Target, a PRC-barrel domain-containing protein from Sphingomonas: MSFRTVMLLAAAATLSPSLGQAQETTSPTPAAVPKKGFALKDRDGKKIGTVDMVSASGVVTFIRDMRIYRVPLATVSTNGRTSTTSLSWAEIRN

Starting nanobody, numbered sequentially: EVQLQASGGGFVQPGGSLRLSCAASGATSSNAAMGWFRQAPGKEREFVSAIELGGDGTHYYADSVKGRFTISRDNSKNTVYLQMNSLRAEDTATYYCAWFQDSGGVFVPRYWGQGTQVTVSS

In silico complex, binder last:
């Protein structure tokens, strides 16, 4: 029956640079890995220790309070010299 | 209950070597680690090295000893060893063997041996 007419406004043709593209697919960037000496933070951003090592079995370790803490490498992301686990300190210390 | 017997301490000149031993007895388990702490006069006890008793023997070193000390294990004797090379005056301390119990994925030092003195002096 009735239809809505869509008015197309002719915009002045401006040769725009190829700026304003939406988010592109991220380029493949080599994943940063934890290394000895990096700060280690829990998911809440609390620094919980300093990376001691990354084992061949896929575990990131830190030593504090005379204890050896182990978090799965799969939970750890690294940016610059800071590693962050998706676990909370409460989950790790218990 | 785990009992630890440490030995191998002594007096050595800088640049020298010593080998510490720690034999474990009692209710031992491969779901554990063994290692060494040290305490110099007037300082807090500090971690030196540890080795996991299970699996492929993941091992750990404090930065101050890495490249100079080597930890090893002989599971058939329930014994761990610390080979200390290139010794320095700052390595002078009482060395304590520790048994780490696995508690929820955390190795916690639960049992301690007697100290053995290491003295590095000219």
């Amino acid at each position: 029956m009735s239809f809505r007419t869509v008015m197309l406004l002719a915009a002045a043709a401006t040769l725009s640079p190829s700026l304003g593209q939406a988010q592109e697919t991220t380029s493949p960037t080599p994943a940063a890995v934890p290394k000895k000496g990096f700060a280690l933070k829990d998911r809440d951003g609390k620094k919980i220790g300093t990376v001691d090592m990354v084992s061949a079995s896929g575990v990131v370790t830190f030593i504090r309070d005379m204890r050896i803490y182990r978090v799965p490498l799969a939970t750890v992301s690294t940016n610059g010299r800071t590693s962050t686990t998706s676990l909370s300190w409460a989950e790790i210390r218990n | 209950e785990v009992q630890l017997q440490a030995s191998g301490g002594g007096f050595v000149q800088p640049g020298g070597s010593l080998r510490l031993s720690c034999a474990a007895s009692g209710a031992t388990s491969s779901n554990a680690a063994m290692g060494w702490f040290r305490q110099a006069p007037g300082k807090e006890r500090e971690f030196v090295s540890a080795i996991e008793l299970g699996g492929d023997g993941t091992h750990y070193y404090a930065d101050s000893v890495k490249g100079r000390f080597t930890i090893s294990r002989d599971n058939s004797k329930n014994t761990v060893y610390l080979q200390m090379n290139s010794l320095r005056a700052e390595d002078t301390a009482t060395y304590y063997c520790a048994w780490f119990q696995d508690s929820g994925g955390v190795f916690v030092p639960r049992y301690w041996g007697q100290g053995t003195q290491v003295t590095v002096s000219s």

No binding was measured; every structure and outcome here is a computed prediction.

## Mutant 1: F100G+D102S

In the binder's CDR3, Phe100 rested against target Ile68, and Asp102 formed a salt bridge with target Arg70. With F100G+D102S, the complex was predicted to form far less readily than with the starting design, which remained the parent. No reliable pose emerged. Losing a hydrophobic contact and a charge pair together probably explained this, though their costs could not be separated.

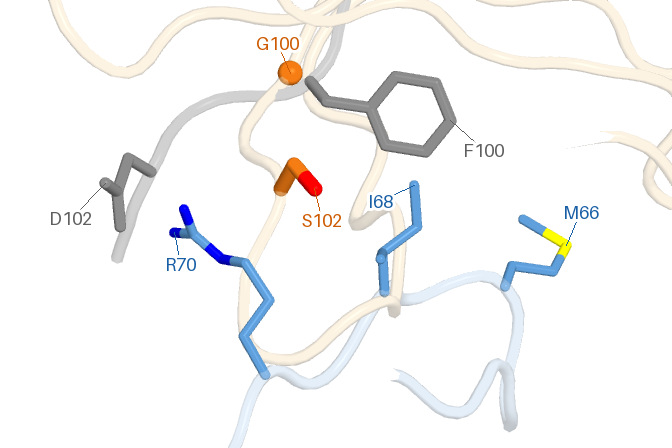
F100G+D102S laid onto the parent's pose, with old side chains in gray, new ones in orange, and target Met66, Ile68 and Arg70 in blue. Here and below, any dashes link polar atoms that lie close in one sampled model; a bond that most other predictions lack is treated as absent in the text.

## Mutant 2: T58I

Thr58 in CDR2 lay against target Met53. Carrying T58I, the binder was predicted to attach less firmly, and the change was dropped. The isoleucine met target Ser55 instead, while binder Tyr60 gained contact with target Ile63. Trading a methionine neighbor for a small polar one may have suited the nonpolar side chain poorly.

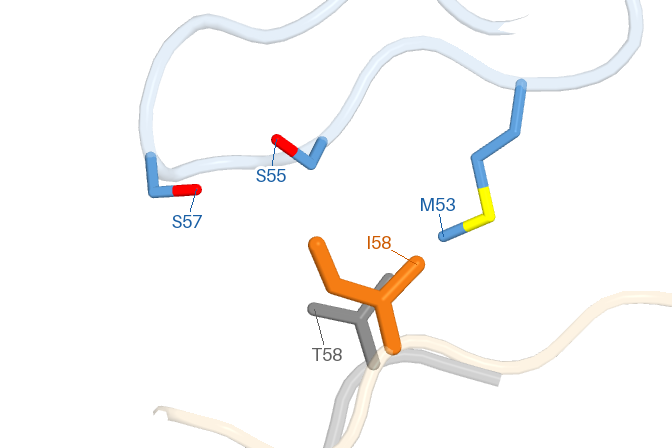
T58I with target Met53, Ser55 and Ser57.

## Mutant 3: V108L

Val108 in CDR3 packed against target Arg67. Modelled binding was greatly impaired by V108L, so the parent stood. Leucine still reached that arginine, but binder Pro109 no longer did. The longer side chain may have displaced its neighbor, or the loop may have depended on valine's preference for an extended backbone.

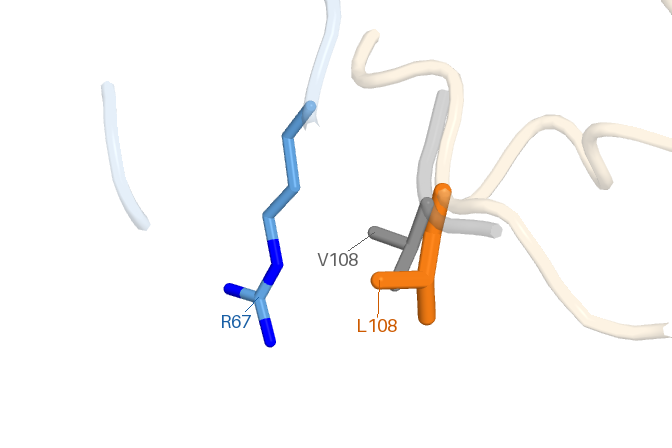
V108L beside target Arg67.

## Mutant 4: P109F

Pro109 in CDR3 touched target Met66 and Arg67. P109F was expected to lower affinity sharply and was discarded. The binder could not be placed with confidence. Proline's ring probably held the loop in shape, and a bulky phenylalanine may also have lacked room.

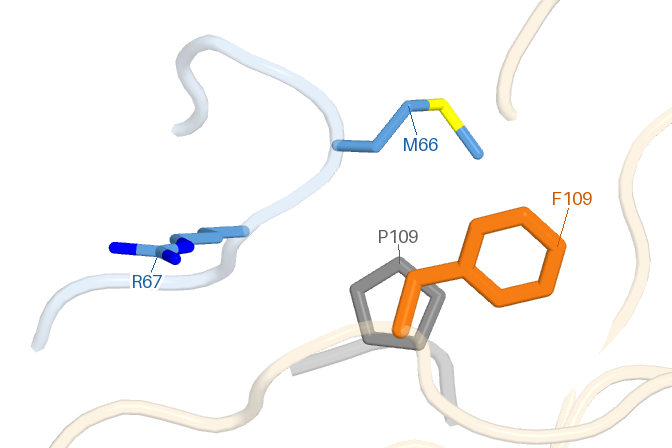
P109F with target Met66 and Arg67.

## Mutant 5: S103R+F107Y

In CDR3, Ser103 had no steady target contact, while Phe107 paired its backbone with target Ile68 and laid its ring against that residue and Arg70. With S103R+F107Y, the complex was predicted to form more readily, and this mutant became the parent.

Binder Tyr107 kept the old contacts and added a hydrogen bond to target Arg70, whose backbone now also paired with that of binder Gly105. Binder Arg103 only grazed target Asn94. The extra hydrogen bonding may have helped, but neither change could be credited alone.

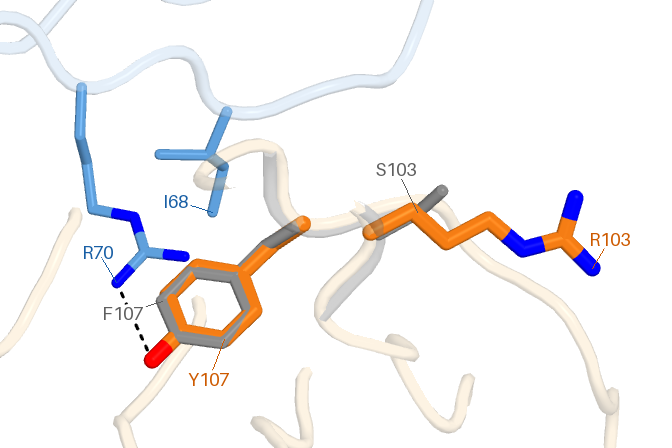
S103R+F107Y with target Ile68 and Arg70.

## Mutant 6: F100L

Binder Phe100 sat against target Ile68. Carrying F100L, the binder was predicted to attach more firmly, and the change was carried forward. Leucine made only marginal contact with the isoleucine, so the contacts did not explain the gain. A smaller hydrophobic residue may have let CDR3 settle more comfortably.

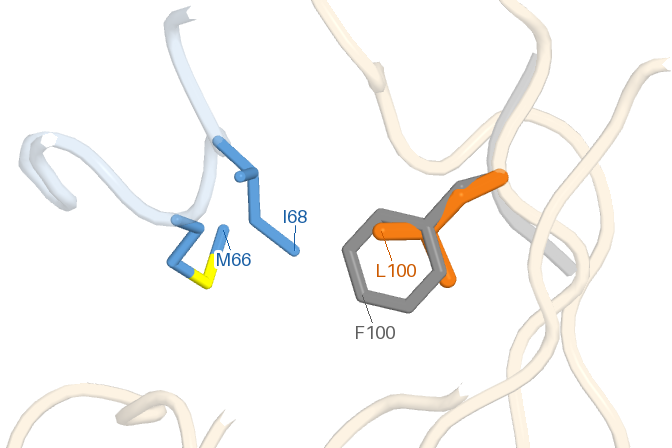
F100L near target Met66 and Ile68.

## Mutant 7: Y107F

Binder Tyr107 packed against target Ile68 and Arg70, hydrogen bonding to both. Modelled binding was essentially unaltered by Y107F, and the parent kept tyrosine. The bond to target Arg70 disappeared, but ring packing and backbone pairing survived, and binder Leu100 settled against target Ile68. The hydroxyl therefore seemed dispensable in this background.

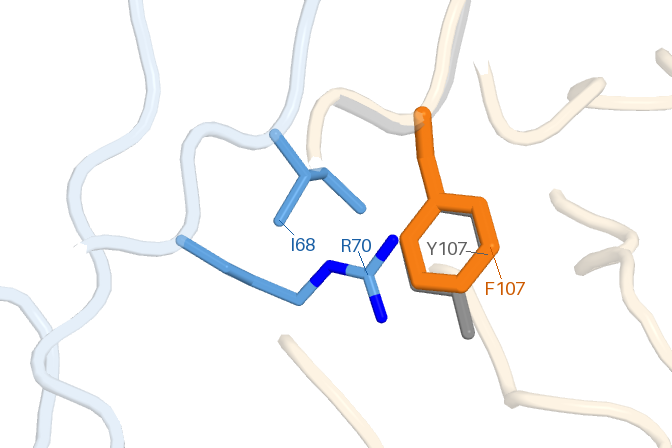
Y107F with target Ile68 and Arg70.

## Mutant 8: G105Y

Gly105 in CDR3 held target Arg70 through backbone hydrogen bonds alone. G105Y was expected to raise affinity, and the mutant became the new parent.

The tyrosine preserved the backbone pairing and reached target Pro72, Leu87, Glu91 and Ile92. Covering this largely nonpolar patch with a broad ring probably drove the gain. Elsewhere, binder Gly104 gained a backbone hydrogen bond to target Arg70, binder Leu100 packed against target Ile68, and binder Asp63 came near the like-charged target Asp52.

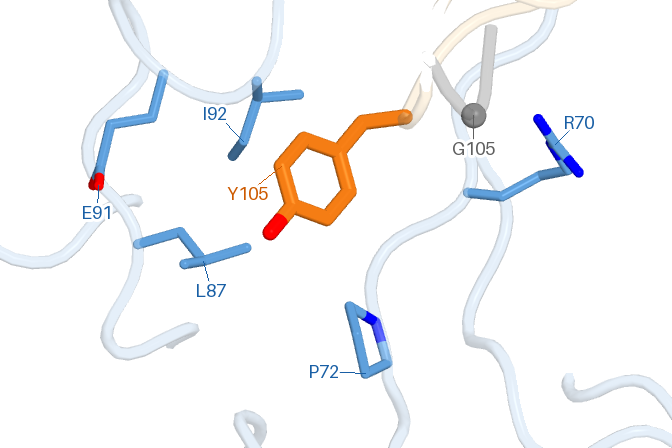
G105Y with target Arg70, Pro72, Leu87, Glu91 and Ile92.

## Mutant 9: R103Y

Binder Arg103 only brushed target Asn94. With R103Y, the complex was predicted to form about as readily, and the parent was retained. Tyrosine made the same faint contact, suggesting a peripheral, tolerant position. Binder Tyr107 lost its hydrogen bond to target Arg70, another sign that this bond mattered little.

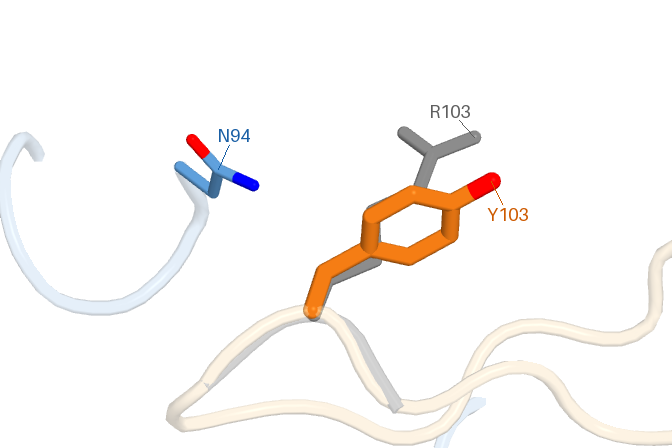
R103Y near target Asn94.

## Mutant 10: G104D

The backbone of Gly104 in CDR3 hydrogen bonded to target Arg70. Carrying G104D, the binder was predicted to attach with about equal firmness, so glycine stayed. Aspartate kept that bond and added one to target Asn94. The new bond may only have repaid the cost of drawing the carboxylate away from water.

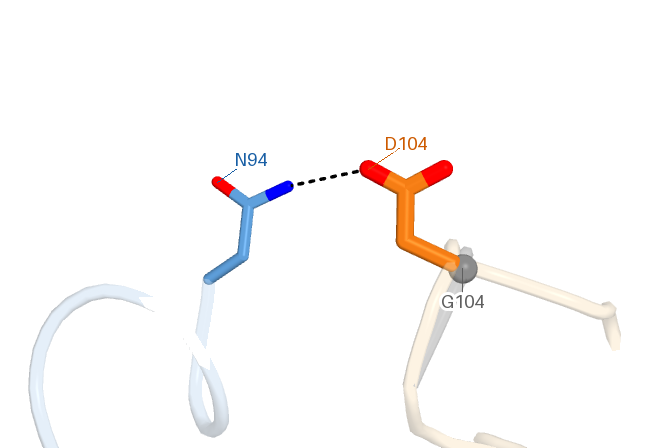
G104D beside target Asn94.

## Mutant 11: Y105Q

Binder Tyr105 covered target Pro72, Leu87, Glu91 and Ile92 and paired with the backbone of target Arg70. The prediction for Y105Q was impaired binding, and it was not kept. Glutamine held the backbone pairing but lost all the packing, supporting the idea that the ring supplied the benefit here.

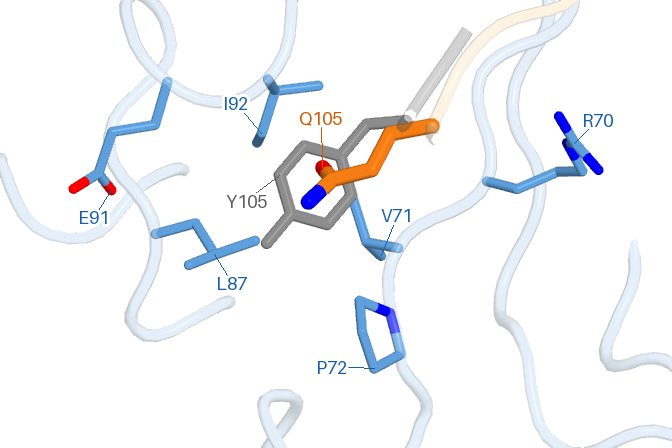
Y105Q with target Arg70, Val71, Pro72, Leu87, Glu91 and Ile92.

## Mutant 12: Y107N

The ring of binder Tyr107 lay across target Ile68 and Arg70. Y107N was expected to lower affinity, leaving the parent in place. Asparagine kept the hydrogen bonds to both target residues but packed against neither. Polar bonds apparently could not replace the surface buried by a ring.

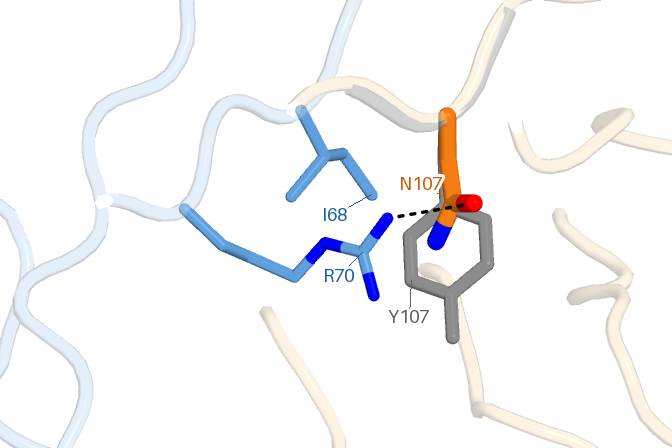
Y107N with target Ile68 and Arg70.

## Mutant 13: Y107Q

Y107Q put a longer amide where binder Tyr107 met target Ile68 and Arg70. The complex was predicted to form less readily, and tyrosine stayed. Glutamine kept the backbone pairing but packed only against the arginine, which lost its hydrogen bonds to binder positions 104 and 107. A new salt bridge from binder Glu52 to target Arg70 seemingly did not make up for the missing ring.

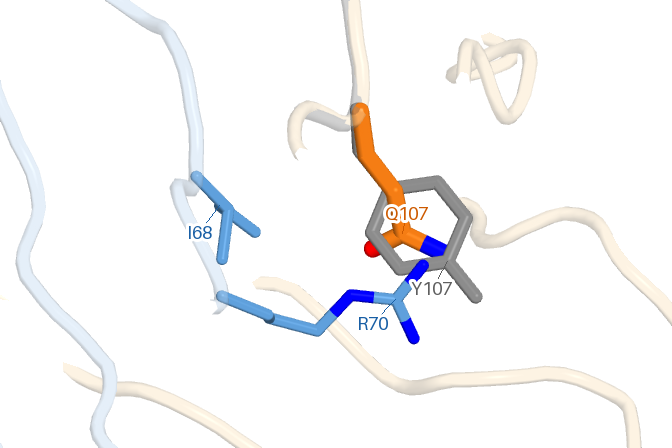
Y107Q with target Ile68 and Arg70.

## Mutant 14: Y105R+V106K

Binder Tyr105 covered the target patch around Leu87, and binder Val106 rested on target Arg67 and Tyr69. Carrying Y105R+V106K, the binder was predicted to attach less firmly, and both changes were dropped.

Binder Arg105 kept its backbone pairing but packed only against target Ile92. Binder Lys106 still touched target Tyr69 and bonded to the backbone of target Arg93, yet brought positive charge close to target Arg67. Binder Thr58 also picked up contact with target Met53. Lost packing, repulsion or both could have caused the decline.

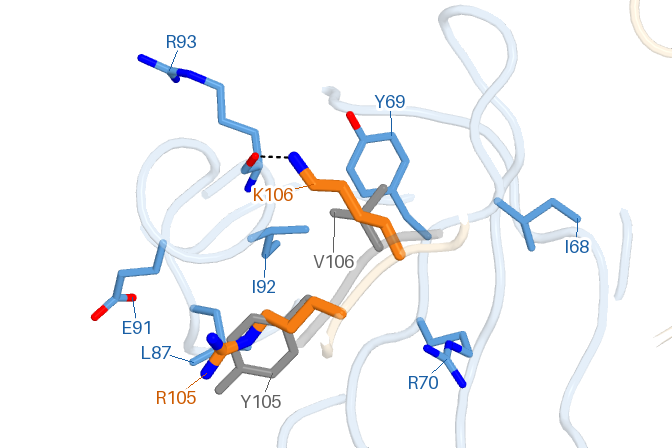
Y105R+V106K with target Ile68, Tyr69, Arg70, Leu87, Glu91, Ile92 and Arg93.

## Mutant 15: Y107P

Besides its side-chain contacts with target Ile68 and Arg70, binder Tyr107 shared a backbone hydrogen bond with the isoleucine. Modelled binding was severely impaired by Y107P, which was discarded. No dependable pose was found. Proline lacks both an aromatic ring and a backbone amide hydrogen, so it probably disrupted packing and strand pairing together.

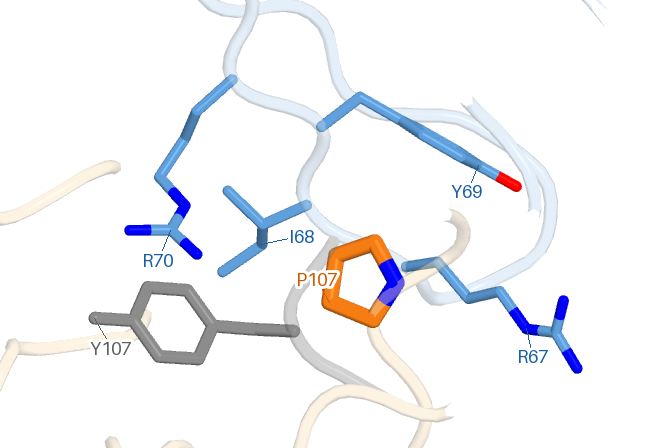
Y107P laid onto the parent's pose, with target Arg67, Ile68, Tyr69 and Arg70.

## Mutant 16: A50K+Y107D

Ala50 in CDR2 lightly touched target Ile68, while binder Tyr107 lay against target Ile68 and Arg70. A50K+Y107D was expected to lower affinity and was not adopted.

Binder Asp107 kept its backbone bond and packing with target Ile68, and formed a salt bridge with target Arg70 without packing against it. Binder Lys50 placed a like charge near that arginine. Binder Tyr60 and Leu100 lost contact with target Ile68, although binder Asp63 and Trp112 gained packing against target Lys36 and Met66, respectively. Either new charge may have disturbed the hydrophobic center of the interface.

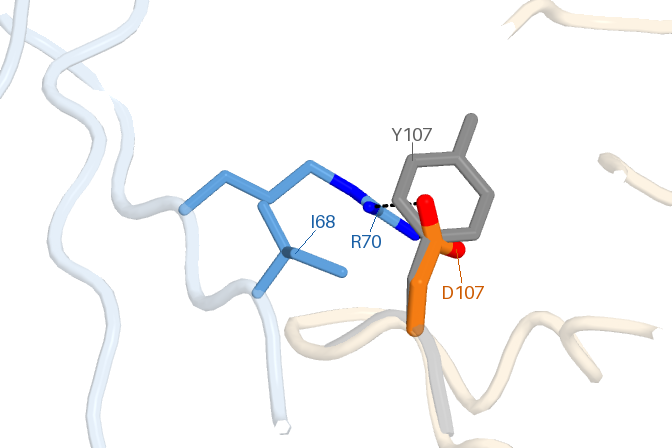
Y107D with target Ile68 and Arg70.

## What the predictions favor

The best design was mutant 8, carrying F100L+S103R+G105Y+F107Y. It had a confidently modelled interface and was predicted to bind far better than the starting nanobody.

Its sequence: EVQLQASGGGFVQPGGSLRLSCAASGATSSNAAMGWFRQAPGKEREFVSAIELGGDGTHYYADSVKGRFTISRDNSKNTVYLQMNSLRAEDTATYYCAWLQDRGYVYVPRYWGQGTQVTVSS

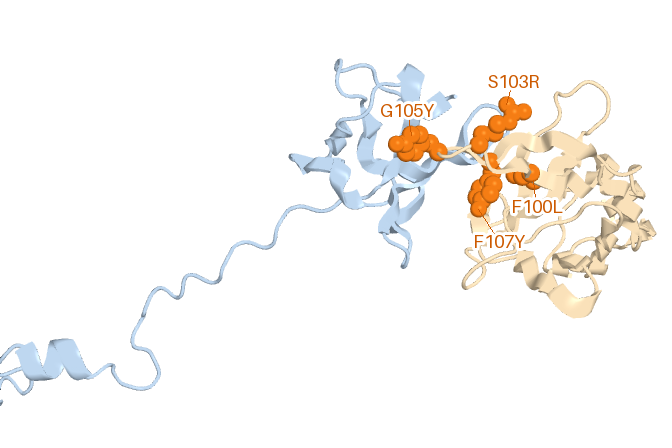
The whole final complex, with the target in pale blue, the binder in pale orange and side chains that differ from the start as orange spheres.

The predictions favor a CDR3 whose backbone pairs with the target strand at Ile68 and Arg70, through binder positions 107 and 105. At 107 they favor an aromatic ring, either phenylalanine or tyrosine, and at 105 a tyrosine covering target Pro72, Leu87, Glu91 and Ile92. In the rest of the loop, leucine is preferred to phenylalanine at 100, and Val108 and Pro109 are best retained. Binder Asp102, paired with target Arg70, and the nonpolar binder Val106 also look worth keeping, though neither was changed alone. Binder positions 103 and 104 appear more forgiving.

The framework supplies further contacts, none tested by a change: binder Phe37, Arg45, Phe47 and Tyr60 together cover target Met53, Thr61, Ile63, Met66 and Ile68, while binder Asp63 pairs with target Lys36.

On the binder, the predictions argue against isoleucine at 58, extra bulk at 108 or 109, proline at 107, and swapping the rings at 105 or 107 for amide or charged side chains. Less certainly, they also disfavor lysines close to target Arg67 or Arg70.